User: Which surface does this minibinder cover on its target, a lipocalin-like domain-containing protein from Burkholderiales?

Target: MFRRHFIFLAPACAALAACEQSPDAADDTRDQLVGTWLREIEEGGVKARRVLVLQTNGKFTETTRITAADGAEKLVTGEGDWLFDGRNFKRRYARVDGGRIQFATFEVKFPSRTEFIGVDNVRKVQVTYRRVVDGTGA

Starting binder: QDEERLRERARRLIAFLRRRPADLDPDIEFIFDVLLRAAGFNFSELREYVNARPGESDDEIFERALRAK

Here is the predicted structure of the unmutated complex.
């Protein structure tokens, strides 16, 4: 694997970080977040499929299909506003449907163009979303 | 028969909640709240009850939760 030429990759990243391009980097991150995302959950015998749609205009929708251990299904939707402030991805729910979640705040990481990880520093948990085709249902 | 399935679902979720050593992910909390509300339990009140008494069995916790709702 000697064709790799690994010695030439590091300087470009450092130059971008050094140029006060935090506003530009934040815009890039916001653009990466726009789209349709899927999270699949299995916990305590319960399965869920959550589709999160982040729109360019700062609106979001969220649809969760819940499957209980006995096979019964329930579909729940939510909506509101979202933003990225240069560090945190934030959602504010216009309506709270049964739960107490009015706001959601995460740091974000992008392992790839098709996956983001939300880091909740208060609860010390991570959540993973995969990009899916627009119009994908829960 | 639907009530029996709902009770068994709630029993399982309550037993699981008791054994959690740390906070649930907020998406999982929401999901559990939706399912517990369908069985007639208030998730926030229930959390106070499921951790209250060491040595309780899952059945004893569930029966105490039923009396509290």

Model: It covers a face made mostly of strands. The binder's second helix lies across the target's hydrophobic Ile41, Val46, Ile66 and Val76, with the charged Arg39, Arg50, Asp70, Lys74 and Arg123 around them. All structures and binding effects here are computed, not measured, and may be mistaken.

User: What does Glu48Arg do? The binder's Glu48, in the third helix, has no lasting target contact.

Model: The candidate ranks about level with the starting design, which remains the parent sequence. Arginine makes no steady contact either, which probably explains the indifference to charge.

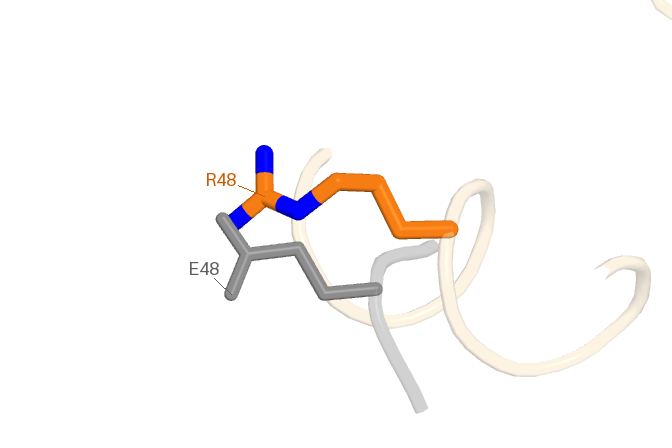
Glu48Arg, with the old side chain gray and the new one orange; target residues, blue in these close-ups, are too distant to appear. Dashes in these pictures mark polar contacts in a single prediction; the text counts only contacts that most of the models share.

User: And Phe32Met? This second-helix ring rests against the target's Glu43 and Val46.

Model: It is predicted to bind more weakly. Methionine only grazes Val46, so a flexible chain seems a poor replacement for the broad ring.

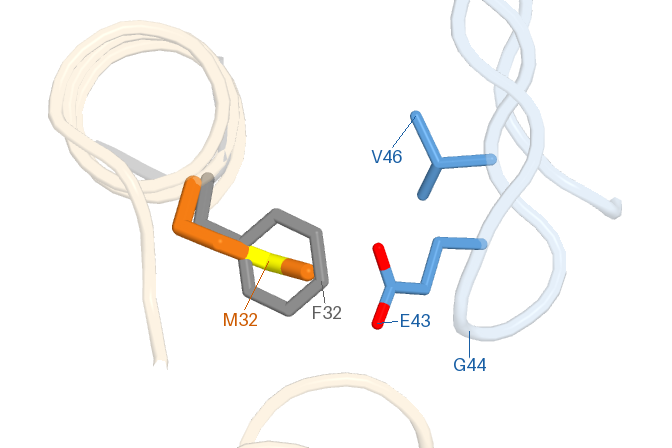
Phe32Met beside the target's Glu43, Gly44 and Val46.

User: Its neighbor Asp33 has no steady target contact. How does Asp33Leu fare?

Model: Far worse in the ranking, and the binder can no longer be placed reliably. The contacts do not explain why.

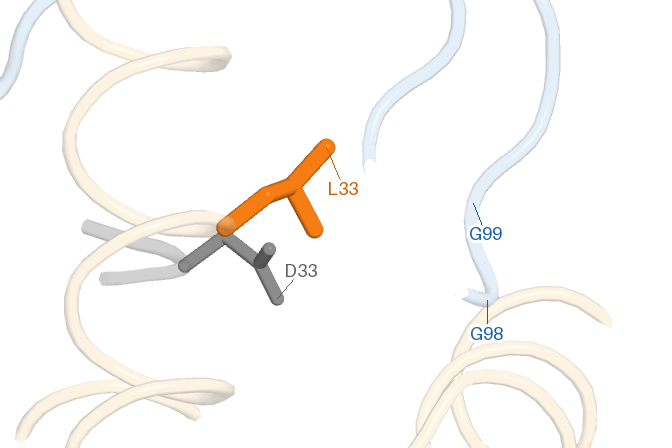
Asp33Leu near the target's Gly98 and Gly99.

User: What about Arg20Val, at a binder loop position with no lasting hold on the target?

Model: It is expected to reduce affinity greatly, and the binding position becomes uncertain. No lost contact accounts for this, though valine might alter the loop's shape.

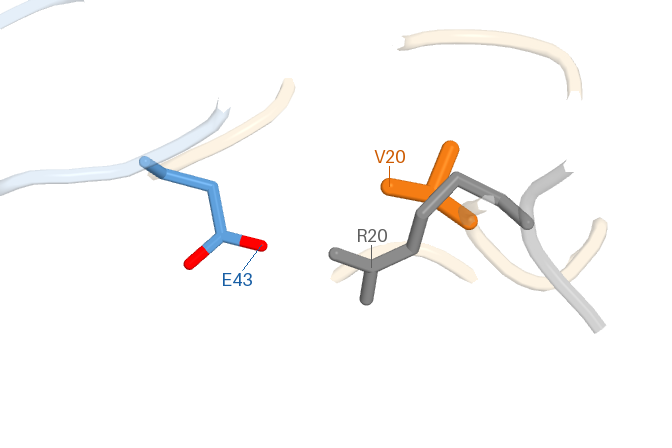
Arg20Val laid onto the earlier design's pose, with the target's Glu43.

User: In the first helix, Arg9 touches the target's Ala68 and forms a salt bridge with its Asp70. What happens with Arg9Trp?

Model: This candidate is predicted to bind much more weakly. Tryptophan still meets Ala68 but cannot form the salt bridge, suggesting that charge matters more here than bulk.

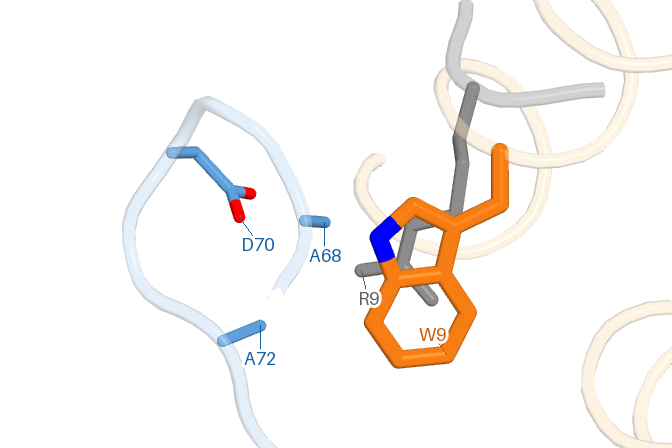
Arg9Trp with the target's Ala68, Asp70 and Ala72.

User: Consider Arg5Glu + Asp25Asn + Ile28Leu + Val34Ala. Arg5 and Asp25 pair with the target's Asp70 and Arg39. Ile28 touches its Ile41 and Glu43, and Val34 its Ile66, Lys74 and Val76.

Model: The combination ranks far worse, with no dependable arrangement on the target. Removing two charge pairs while changing two hydrophobic contacts could explain that, but no single substitution can be blamed.

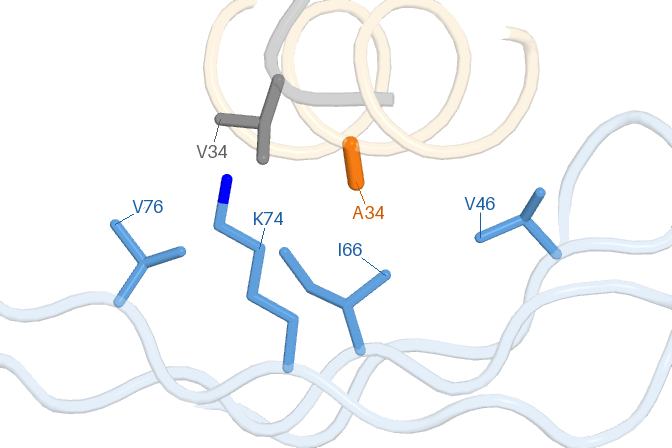
Val34Ala with the target's Val46, Ile66, Lys74 and Val76.

User: Ala38, in the second helix, has no steady target contact. What is the prediction for Ala38Glu?

Model: It is expected to enhance affinity, and this becomes the parent sequence. Glutamate reaches the target's Lys74, lying against it and forming a salt bridge. That pairing appears to outweigh the lost contact between binder Arg9 and target Ala68.

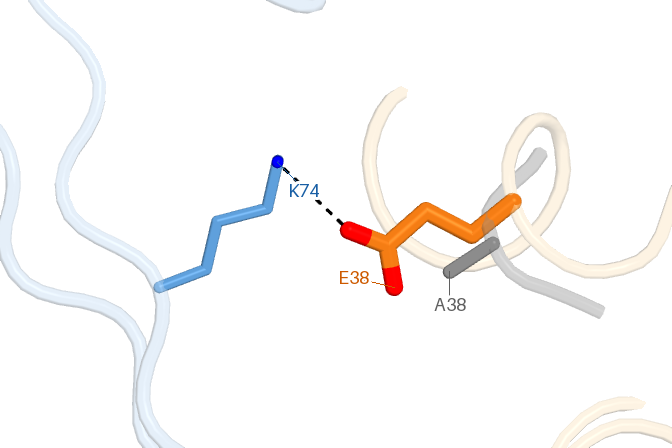
Ala38Glu and the target's Lys74.

User: One turn back, Leu35 sits against the target's Val46, Ile66 and Ala68. How does Leu35Phe compare?

Model: It ranks worse than the parent sequence. The ring keeps those partners and adds Lys74, but other contacts shift: binder Ile31, for instance, leaves target Thr64 and gains Ile41 and Val46. The extra bulk may change how the helix sits.

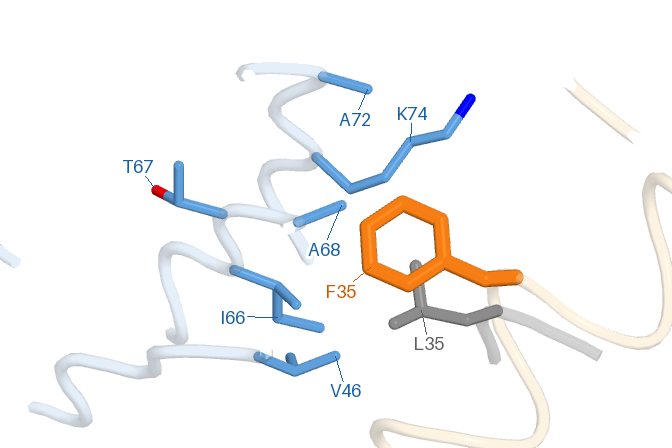
Leu35Phe among the target's Val46, Ile66, Ala68 and Lys74.

User: And Phe30Val? In the parent sequence, this second-helix ring touches the target's Val76, Val96 and Ile101.

Model: Predicted binding is essentially unchanged, so the parent sequence stays. Valine retains only Ile101, and binder Glu38 lies less snugly against target Lys74. The ring's contacts apparently contribute little.

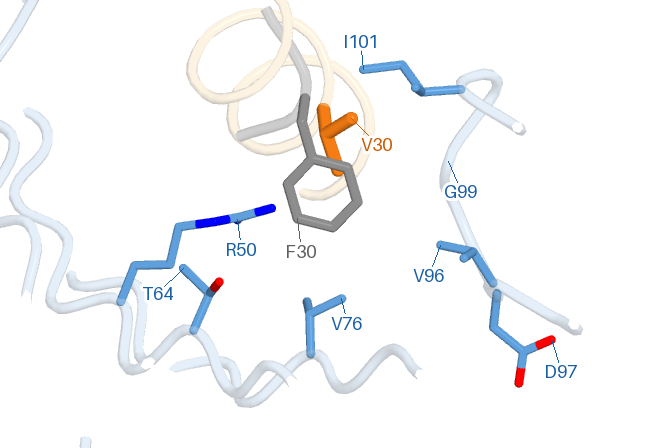
Phe30Val near the target's Val76, Val96 and Ile101.

User: What about Arg9Met + Glu29Lys + Leu35Tyr + Arg37Lys? Arg9 and Glu29 pair with the target's Asp70 and Arg123, Leu35 covers its Val46, Ile66 and Ala68, and Arg37 hydrogen-bonds to its Gly98 backbone.

Model: Together they are expected to reduce affinity sharply, and the modelled placement is unreliable. Losing charge pairs and enlarging position 35 are plausible causes, though their effects cannot be separated.

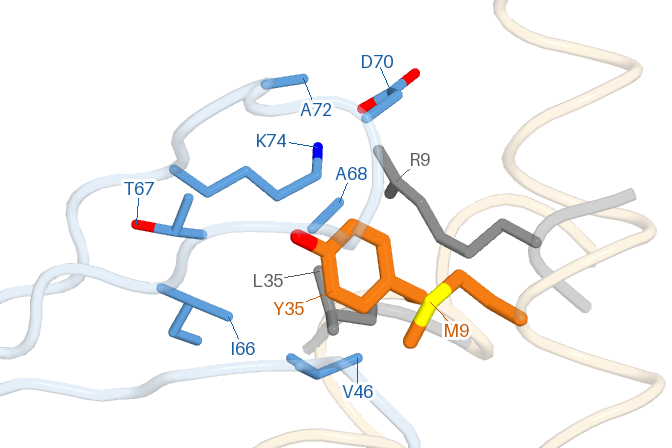
Leu35Tyr + Arg9Met with the target's Val46, Ile66, Ala68 and Asp70.

User: How does Ile28Asn do alone? Early in the second helix, Ile28 contacts the target's Ile41 and Glu43.

Model: The candidate is predicted to bind more weakly. Asparagine merely brushes the target's Arg39, Ile41 and Glu43, and binder Phe32 loses target Val46. A new salt bridge from binder Asp27 to target Arg91 seems not to make up for the lost hydrophobic packing.

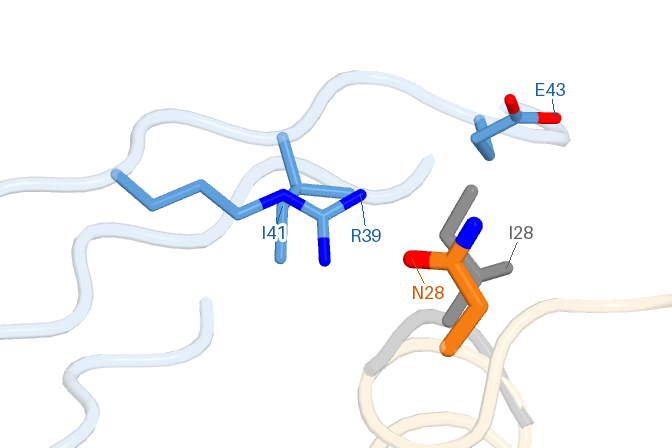
Ile28Asn with the target's Arg39, Ile41 and Glu43.

User: Take Arg20Thr + Ile28Lys + Asp33Gly + Arg37Leu. Arg20 and Asp33 now skim the target's Glu43 and Arg100, respectively, while Ile28 and Arg37 have the contacts just described.

Model: This set ranks far worse and yields no trustworthy complex. Lysine puts a charge at a hydrophobic contact, and glycine can destabilize a helix, but any of the four could contribute.

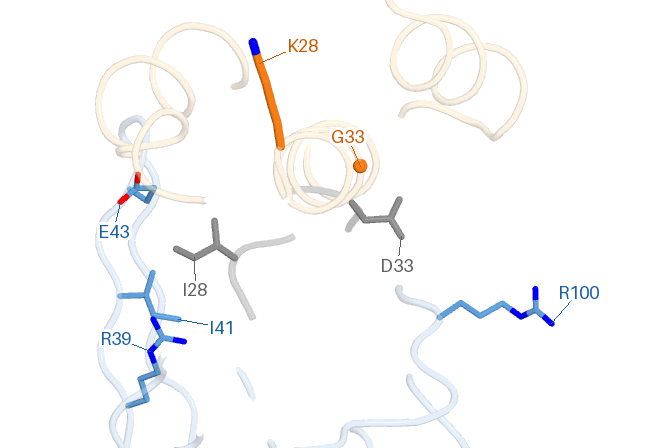
Ile28Lys + Asp33Gly laid onto the earlier design's pose, with the target's Arg39, Ile41, Glu43 and Arg100.

User: Midway along that helix, Ile31 meets the target's Ala48, Thr64 and Ile66. What does Ile31Ala do?

Model: It is predicted to bind more tightly and becomes the parent sequence, carrying Glu38 along. Alanine touches only Ile66, but binder Asp25 gains contact with target Ile41 and a backbone hydrogen bond to Glu43, while binder Arg9 regains target Ala68. A smaller side chain may let the helix settle better against the strands.

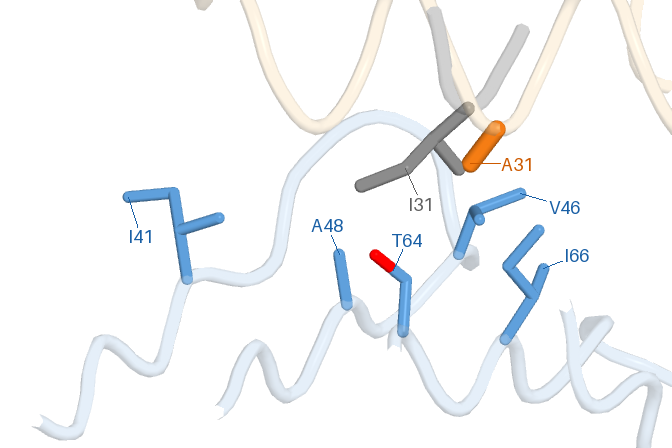
Ile31Ala with the target's Ala48, Thr64 and Ile66.

User: And Phe30Gln + Asp33Ser + Glu48Arg + Tyr49Asn? Phe30 now lies on the target's Thr64, Ile66 and Val76, and the other three have no steady target contact.

Model: The candidate ranks better, and all four enter the parent sequence. Gln30 hydrogen-bonds to the target's Arg50, while the others still make no lasting contact. That bond may help, but it is not tested in isolation. Position 33 evidently accepts small, polar serine in this setting, despite the result with leucine.

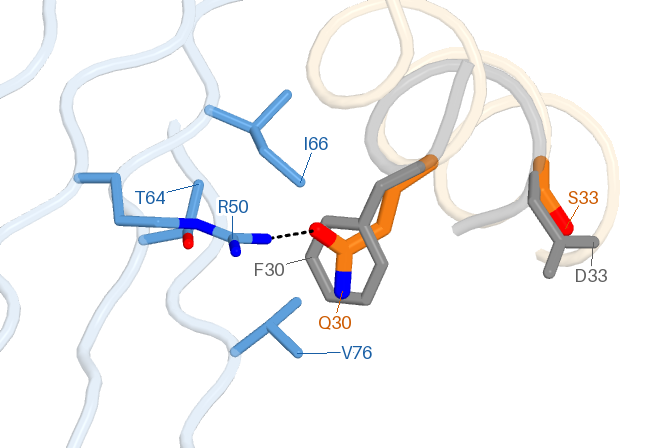
Phe30Gln + Asp33Ser with the target's Arg50, Thr64, Ile66 and Val76.

User: What about Phe16Arg + Leu24Arg + Glu29Arg + Ala31Glu? Phe16, in the first helix, touches the target's Glu43 and Gly44, and Leu24, in the loop, also meets Glu43. Glu29 pairs with the target's Arg123, and Ala31 touches its Ile66.

Model: Much weaker binding is predicted, with no clear position for the binder. Arg29 would face another positive charge, and Glu31 would crowd a hydrophobic spot, although neither is shown to be the cause.

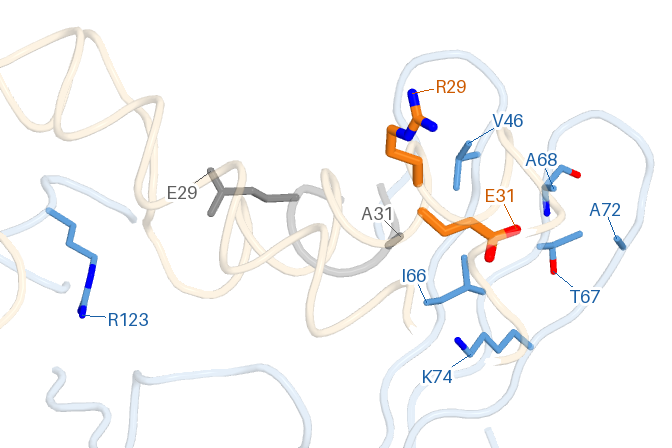
Ala31Glu + Glu29Arg with the target's Val46, Ile66 and Arg123.

User: The loop residue Asp23 makes only glancing contact with the target's Glu43. How does Asp23Glu rank?

Model: About the same, and the parent sequence is kept. Glutamate has no steady partner, so there is probably little to gain or lose.

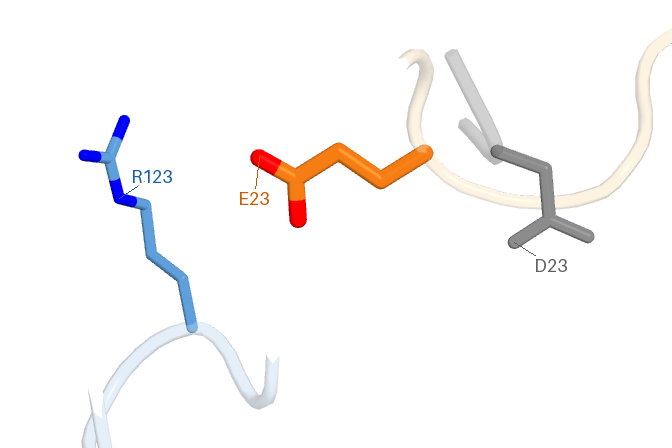
Asp23Glu with the target's Arg123.

User: Which design is best overall, and what does this target want from a binder?

Model: The best carries Phe30Gln + Ile31Ala + Asp33Ser + Ala38Glu + Glu48Arg + Tyr49Asn. It ranks far better than the start, and its interface is modelled with confidence.

Final binder: QDEERLRERARRLIAFLRRRPADLDPDIEQAFSVLLREAGFNFSELRRNVNARPGESDDEIFERALRAK

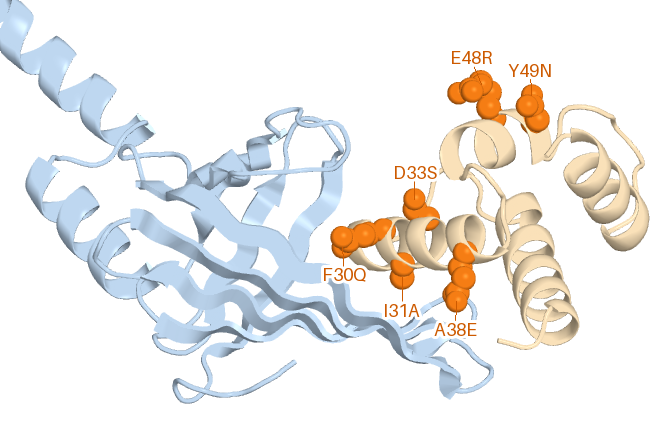
The whole final complex, with the target pale blue, the binder pale orange and the side chains that differ from the start as orange spheres.

The predictions favor a helix with a hydrophobic face of well-matched side chains. The binder's Ile28, Phe32, Val34 and Leu35 cover the target's Ile41, Val46, Ile66 and Ala68, with a small residue preferred at 31. Position 30 needs no ring, and a glutamine there can reach the target's Arg50.

Around that core, they favor complementary charges. The binder's Asp25, Asp27, Glu29 and Glu38 meet the target's Arg39, Arg50, Arg123 and Lys74, while its Arg9 and Arg20 pair with the target's Asp70 and Glu43.

They disfavor asparagine at 28, methionine at 32, a ring at 35 and loss of the charge at 9. Valine at 20 and leucine at 33 also fare badly, so a position without steady target contacts is not necessarily free to change.